The target is an NLP/P60 family protein from Paenibacillus mucilaginosus, or possibly one domain of it. The site has two parts: a largely hydrophobic helix near the N-terminus, and a surface further along the chain where a tryptophan lies among polar and basic residues. The binder is a helical miniprotein of 89 residues. All structures and binding effects described here are computed, and none has been measured.

Target sequence: MNKLLKASAMALSLMVTTISVGTAMPSRTEAAISSTTGSRIVTTAKSYIGDVDYRFGTRDASRLIFDCSSFTQFILKKHGISVPWSSREQAKEGNWISKSKLRAGDLVFFSVGTPGRIDHVGIYVGNGKFISNTRSAGVVITSMTSGYWEDRYITGRRL

Starting binder sequence: SEEEAKEFAKEFLELMKKVKTKEGAKEIFEIFYLAQKEFKGTKAFKELKDKLFKFIIKNFSKYYDVIEKFLAQLEQEDANEFMNLLAED

The predicted pose of the binder on its target:
């Protein structure tokens, strides 16, 4: 960082600091699912490995044909949790959770083609891994800390 | 005051245009965090928040770790709002 930028940042910080009025009000967060419910969601999602086919734009529970986000919608519904179909709308549900604070049952969101655009959703299972329905492999557990998904991670949500 | 918020926003935007590194991004995020305590609710600060969001979107992959740390410091509602806007087209 150049010296001019650093000097400007310091001056602006001093301006804010000298006129600050300290009133801290705790903000209410949205209600979140329990860690037990999160673990149960993961168990349910895992029970569908090998049983689900992928088709973009499809939600067919009788034949178990889903895209990535209709699969998460299907799994969550089994636990009384309603979310919209699209991955982008699902990314607005619940509370944002940083990558380092993810726990089992949190939703995780990724890009596929366009960097920064949410195109894929899965369910965090722990240890840097998530479960999702994919075109190539159906429902699969895969790493989000290495390989294809590592540089595609966008956000996490706790319902 | 609203006038103080306008002056702050003008200077902040000039600083934001000059950011080229993660360290620079971290500094403008810290300044924004401090400023929200003073200027939250002013029209100028609301408009500045929107412009900061556009900066975050444009640089999301490049500055991911400092952006995540910034969002983690915000109140849950504010962090949710920033990330909701990211989820839109």
């Amino acid at each position: 960082m150049n010296k001019l930028l650093k000097a400007s940042a310091m001056a602006l910080s001093l301006m804010v600091t000298t006129i600050s009025v300290g009133t801290a009000m705790p903000s209410r967060t949205e209600a979140a699912i329990s860690s037990t419910t999160g673990s149960r969601i993961v168990t349910t999602a895992k029970s569908y490995i090998g049983d689900v086919d992928y088709r973009f734009g499809t939600r067919d529970a009788s034949r178990l044909i889903f895209d990535c986000s209709s699969f998460t919608q299907f799994i969550l519904k089994k636990h009384g949790i309603s979310v919209p179909w699209s991955s982008r709308e699902q990314a607005k549900e619940g509370n944002w959770i940083s990558k380092s604070k993810l726990r089992a049952g949190d939703l995780v969101f990724f890009s596929v083609g366009t960097p920064g655009r949410i195109d894929h959703v899965g369910i965090y299972v722990g240890n840097g891994k998530f479960i999702s329905n994919t075109r190539s492999a159906g429902v699969v557990i895969t790493s989000m800390t290495s390989g294809y998904w590592e540089d595609r991670y966008i956000t996490g949500r706790r319902l | 005051s609203e006038e103080e918020a306008k002056e702050f926003a003008k200077e902040f935007l000039e600083l934001m245009k000059k950011v080229k590194t993660k360290e620079g991004a971290k500094e403008i995020f810290e300044i924004f965090y401090l400023a929200q305590k003073e200027f939250k609710g002013t029209k100028a600060f609301k408009e500045l928040k929107d412009k900061l969001f556009k900066f975050i979107i444009k640089n999301f992959s490049k500055y991911y770790d400092v952006i995540e740390k910034f969002l983690a410091q915000l109140e849950q509602e504010d962090a949710n709002e920033f990330m909701n806007l990211l989820a839109e087209d």

At the start, binder helices 1 and 2 lie against target L5, A9, L12 and V16. Helices 4 and 5 gather around target W96, and the binder's acidic tail pairs with target R88, K92 and R117. Each step applies one or more swaps to the current lead, the best design so far. Residues belong to the binder unless marked as the target's.

## Step 1: L71→A

The swap L71→A, in helix 4, is predicted to be beneficial and gives a new lead. Alanine still rests against target W96, as leucine did. Elsewhere, L15 reaches target L12 and E38 hydrogen-bonds to target S20, while M83 loses target T155 and A87 loses target K92. The smaller side chain may let the binder settle differently around the tryptophan.

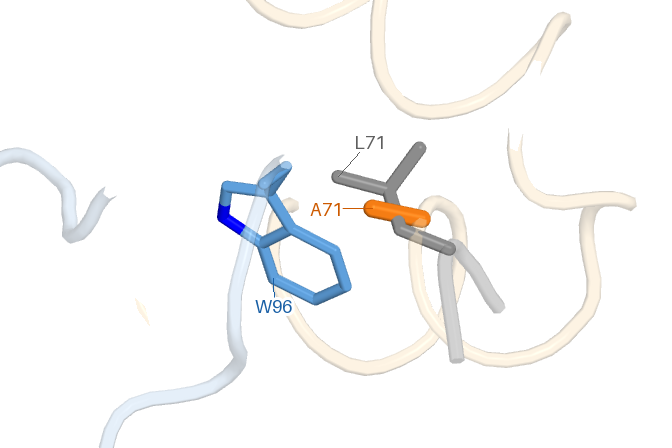
L71→A beside target W96, with the old side chain gray, the new one orange and target residues blue. Each close-up shows one of several predicted models, with close polar atoms joined by dashes; the discussion ignores those that don't recur across predictions.

## Step 2: I28→L and K37→E

Together, I28→L and K37→E in helix 2 are predicted to be neutral, so the current lead stays. Position 28 has no lasting target contact with either side chain, and glutamate loses only the lysine's faint touch on target G22. Both positions seem too peripheral to matter much.

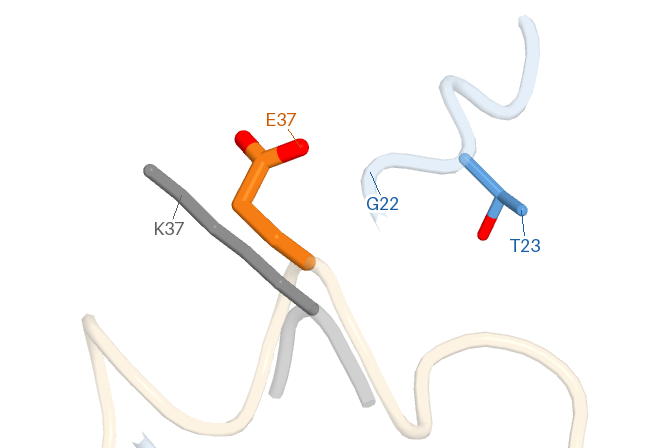
K37→E with target G22 and T23.

## Step 3: E4→Q and L34→I

With E4→Q in helix 1 and L34→I in helix 2, the design ranks level with the current lead and is not kept. E4 grazes target I19, and L34 grazes target S13 and V16. Neither replacement holds a contact, which suggests that these light touches contribute little.

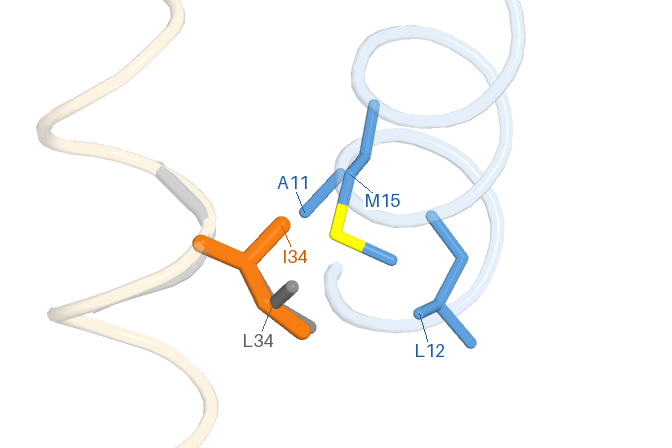
L34→I with target A11, L12 and M15, the old binder laid onto the new pose.

## Step 4: A72→H and A87→Y

The pair A72→H and A87→Y is predicted to weaken binding greatly and is dropped. In helix 4, position 72 leaves target W96 for target K101. In helix 5, position 87 trades a backbone hydrogen bond to target R88 for packing against target I118, I154 and T155, plus a hydrogen bond to that I154's backbone. Losing the tryptophan contact may outweigh these gains, but the two effects cannot be separated.

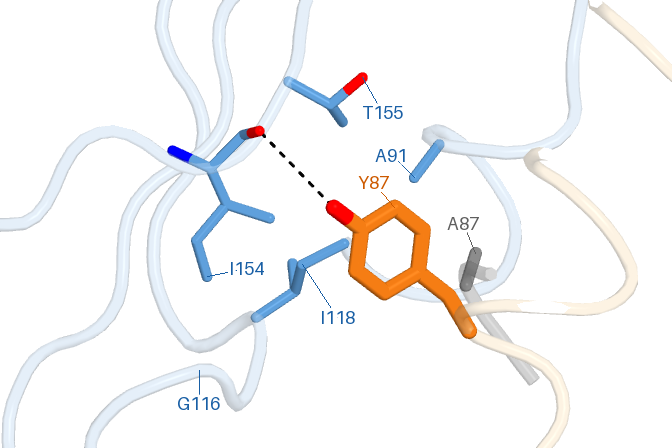
A87→Y among target I118, I154 and T155.

## Step 5: F12→W, L15→I and K37→M

Predicted binding is essentially unchanged by F12→W, L15→I and K37→M, and none is retained. In helix 1, L15 spans target L5, S8, A9 and L12, whereas isoleucine meets target L4 and L5. Positions 12 and 37 lose only marginal contacts. The binder shifts and L34 picks up target L12, so one hydrophobic contact may be standing in for another.

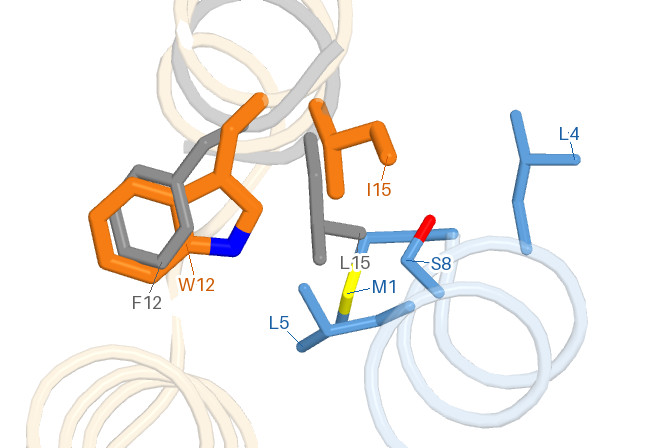
L15→I and F12→W with target M1, L4, L5 and S8, the old binder laid onto the new pose.

## Step 6: F8→H

On its own, F8→H in helix 1 is predicted to be neutral, leaving the current lead in place. Phenylalanine covers target L12, M15 and V16, while the more polar histidine covers target A11, L12 and M15. The binder again shifts, with L15 losing target A9 and L12 and I31 gaining target L5. This target helix appears to accept several packing arrangements.

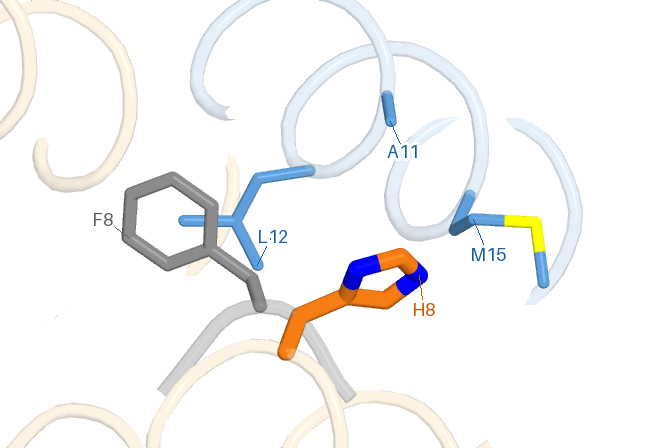
F8→H with target A11, L12 and M15, the old binder laid onto the new pose.

## Step 7: I31→L

The helix 2 swap I31→L ranks neither higher nor lower and is not adopted. Leucine keeps the contacts with target A9 and L12 and adds target S13. The two isomers are similarly hydrophobic, and their different branching seems unimportant here.

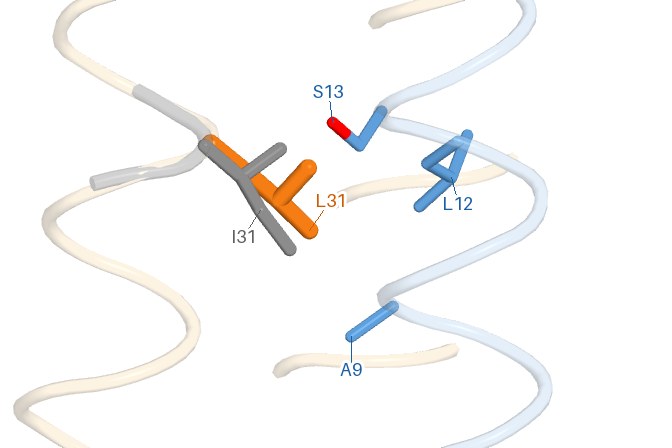
I31→L against target A9, L12 and S13.

## Step 8: E11→M and N80→T

Combining E11→M with N80→T is predicted to be strongly deleterious, and both are discarded. In the current lead, E11 of helix 1 leans on target L12. N80 of helix 5 hydrogen-bonds to target N95 and the backbone of target W96, and its own backbone bonds to target R157. The variant cannot be placed reliably, so its contacts are unknown. Threonine lacks asparagine's amide and may fail to sustain this network, though E11→M could share the blame.

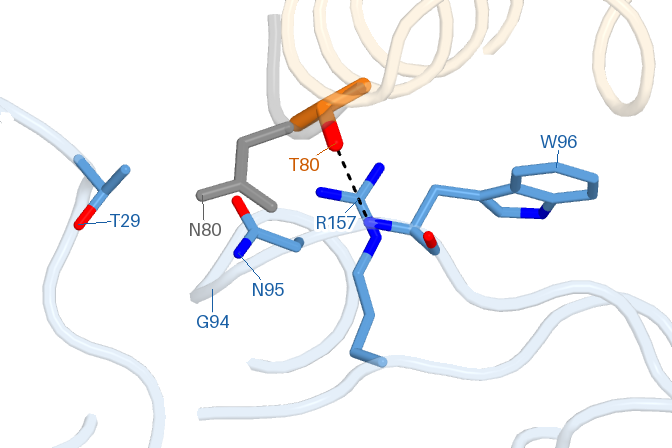
N80→T with target N95, W96 and R157.

## Step 9: N84→S

N84→S, in helix 5, is predicted to weaken binding, so asparagine stays. Both side chains touch target K92 and hydrogen-bond to target R157. The contacts do not explain the loss.

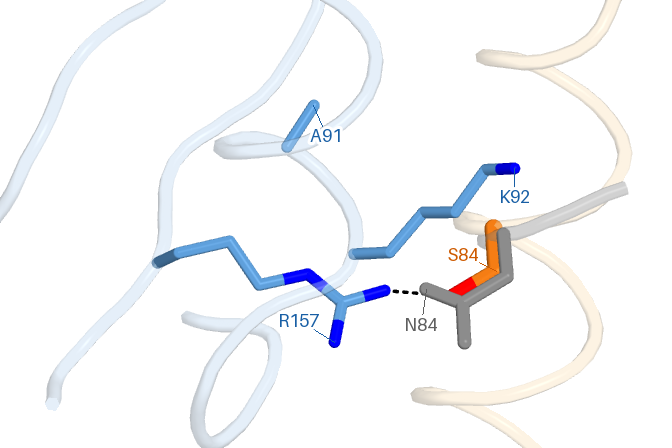
N84→S near target A91, K92 and R157.

## Step 10: A87→F

A neutral effect is predicted for A87→F, which is not carried forward. The ring lies against target I154 and T155, but the backbone hydrogen bonds from position 87 to target R88 and from N80 to target R157 disappear, perhaps cancelling the gain. Since a ring is tolerated here, the loss in step 4 more likely involves H72 or the tyrosine hydroxyl.

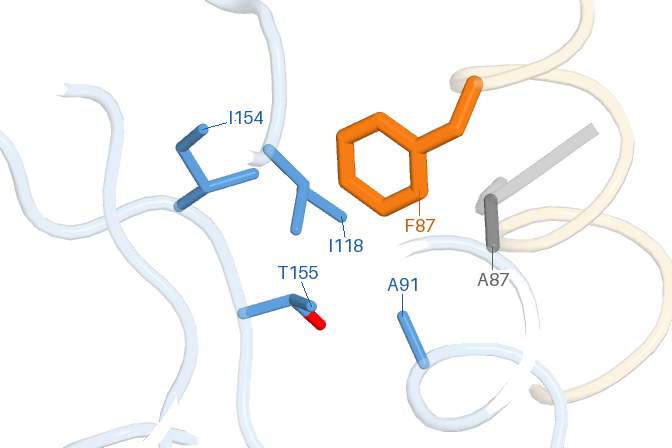
A87→F with target A91, I118, I154 and T155.

## Step 11: K18→P, E75→L and E77→A

The design bearing K18→P, E75→L and E77→A ranks lower and is set aside. Beforehand, K18 only brushes target L4 and L5, and E75 target M25. Afterwards the binder sits differently, with P18 against target P115 and no persistent contact at 75 or 77. Proline lacks a backbone NH and may disturb helix 1, although no variant tests it alone.

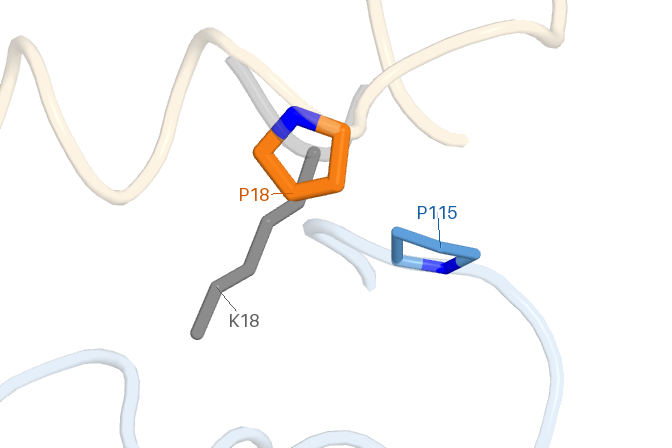
K18→P with target P115, the old binder laid onto the new pose.

## Step 12: E27→K, A71→I and N84→S

Taken together, E27→K, A71→I and N84→S are predicted to weaken binding sharply, and the current lead stands. The original residues meet target M1, W96 and R157 respectively, but the variant has no dependable placement. Serine at 84 is already unfavorable alone, and renewed bulk at 71 may undo the benefit of step 1. The role of the charge reversal in helix 2 is unknown.

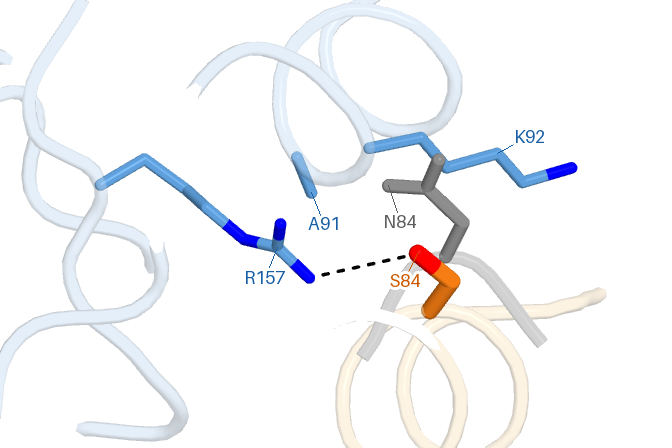
N84→S with target A91, K92 and R157.

## Step 13: E30→K, A72→E and M83→A

The set E30→K, A72→E and M83→A is predicted to strengthen binding greatly, and this design becomes the current lead. Position 30, in helix 2, has no stable target contact before or after. Positions 72 and 83 both stay against target W96, and A79 joins them. E68 leaves that ring and gains a hydrogen bond to the backbone of target S100.

Trimming methionine may let helix 5 approach the tryptophan, echoing step 1, while glutamate's methylene groups can still lie along the ring. No single swap can be given the credit.

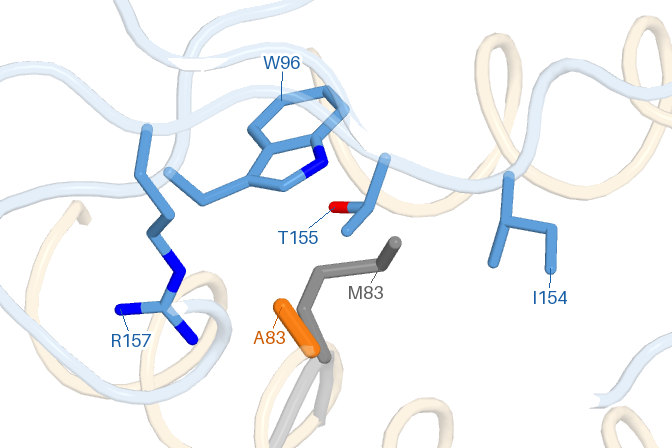
M83→A with target W96, I154, T155 and R157.

## Step 14: A71→W, Q76→N and N80→T

With A71→W, Q76→N and N80→T, the design ranks far lower and is dropped. All three original residues engage target W96, A71 by packing and Q76 and N80 by hydrogen bonds to its backbone. The variant binds in another orientation in the model, and none of the replacements keeps hold of the target. Crowding at 71 and shorter reach at 76 and 80 are all plausible causes.

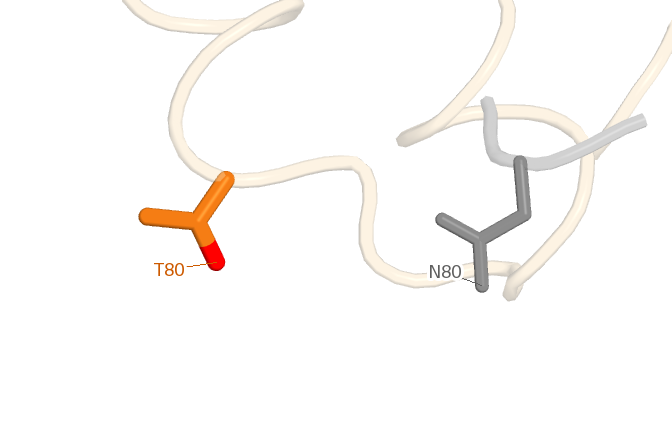
N80→T, the old binder laid onto the new pose, with no target residue near enough to draw.

## Step 15: E77→L and N80→L

In helix 5, E77→L and N80→L are jointly predicted to be deleterious, so neither is kept. E77 only skims target S27 and T29, whereas N80 bonds to target N95, W96 and R157. Neither leucine finds a lasting contact, and the binder is repositioned. Leucine is close to asparagine in size, but its side chain cannot hydrogen-bond, making position 80 the likelier cause.

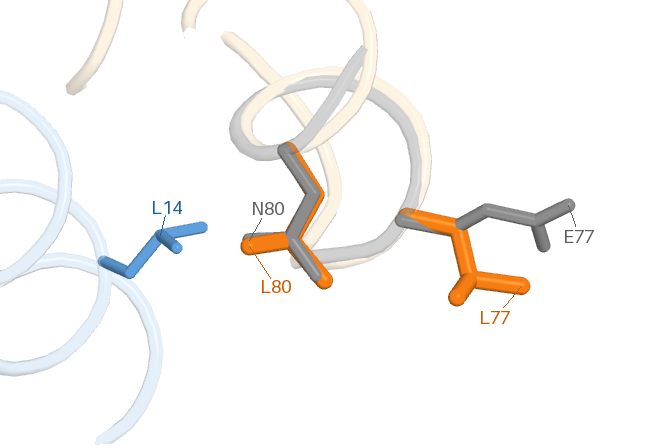
N80→L and E77→L with target L14, the old binder laid onto the new pose.

## Step 16: K37→R and D89→Q

K37→R with D89→Q is predicted to be beneficial, and both enter the current lead. Position 37 makes no consistent contact either way. At the C-terminus, D89 by now scarcely reaches target R88 and R117. Q89 hydrogen-bonds to both through its backbone, and also bonds to the backbone of target G116. The neutral amide may seat the tail better than a loosely paired charge, though an effect of R37 is not excluded.

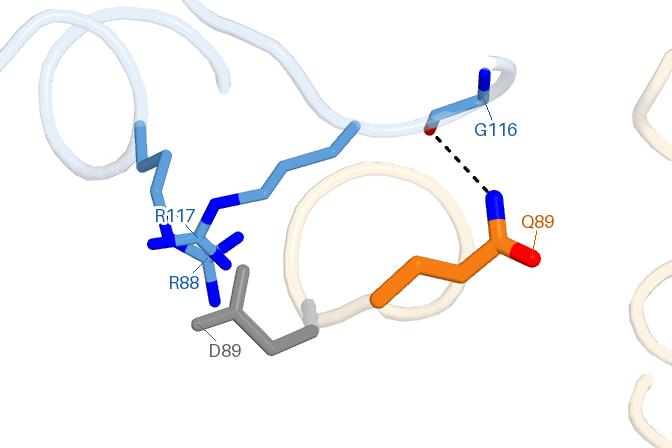
D89→Q with target R88, G116 and R117.

## The resulting design

The best design overall comes from step 16 and carries E30→K, K37→R, L71→A, A72→E, M83→A and D89→Q. It ranks far higher than the start, and its interface is predicted with confidence.

Final binder sequence: SEEEAKEFAKEFLELMKKVKTKEGAKEIFKIFYLAQREFKGTKAFKELKDKLFKFIIKNFSKYYDVIEKFAEQLEQEDANEFANLLAEQ

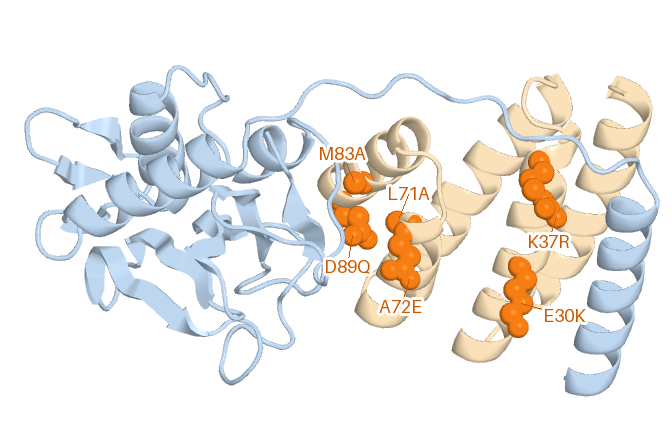
The final complex, with the target pale blue, the binder pale orange and side chains that differ from the start as orange spheres.

Along the target's N-terminal helix, the predictions favor a broadly hydrophobic face built on F8, L15 and I31, with latitude in the exact side chains. Around target W96 they are more selective. They favor alanine at 71 and, on less direct evidence, alanines at 79 and 83 with a residue at 72 that stays against the ring.

Beside this patch, the predictions favor hydrogen bonds, many of them to the target's backbone, from Y64, E68 and the amides Q76, N80, N84 and Q89. They argue against bulk at 71, serine at 84 and, less certainly, proline at 18. N80 is best preserved, since every design that replaces it, always alongside other swaps, ranks lower.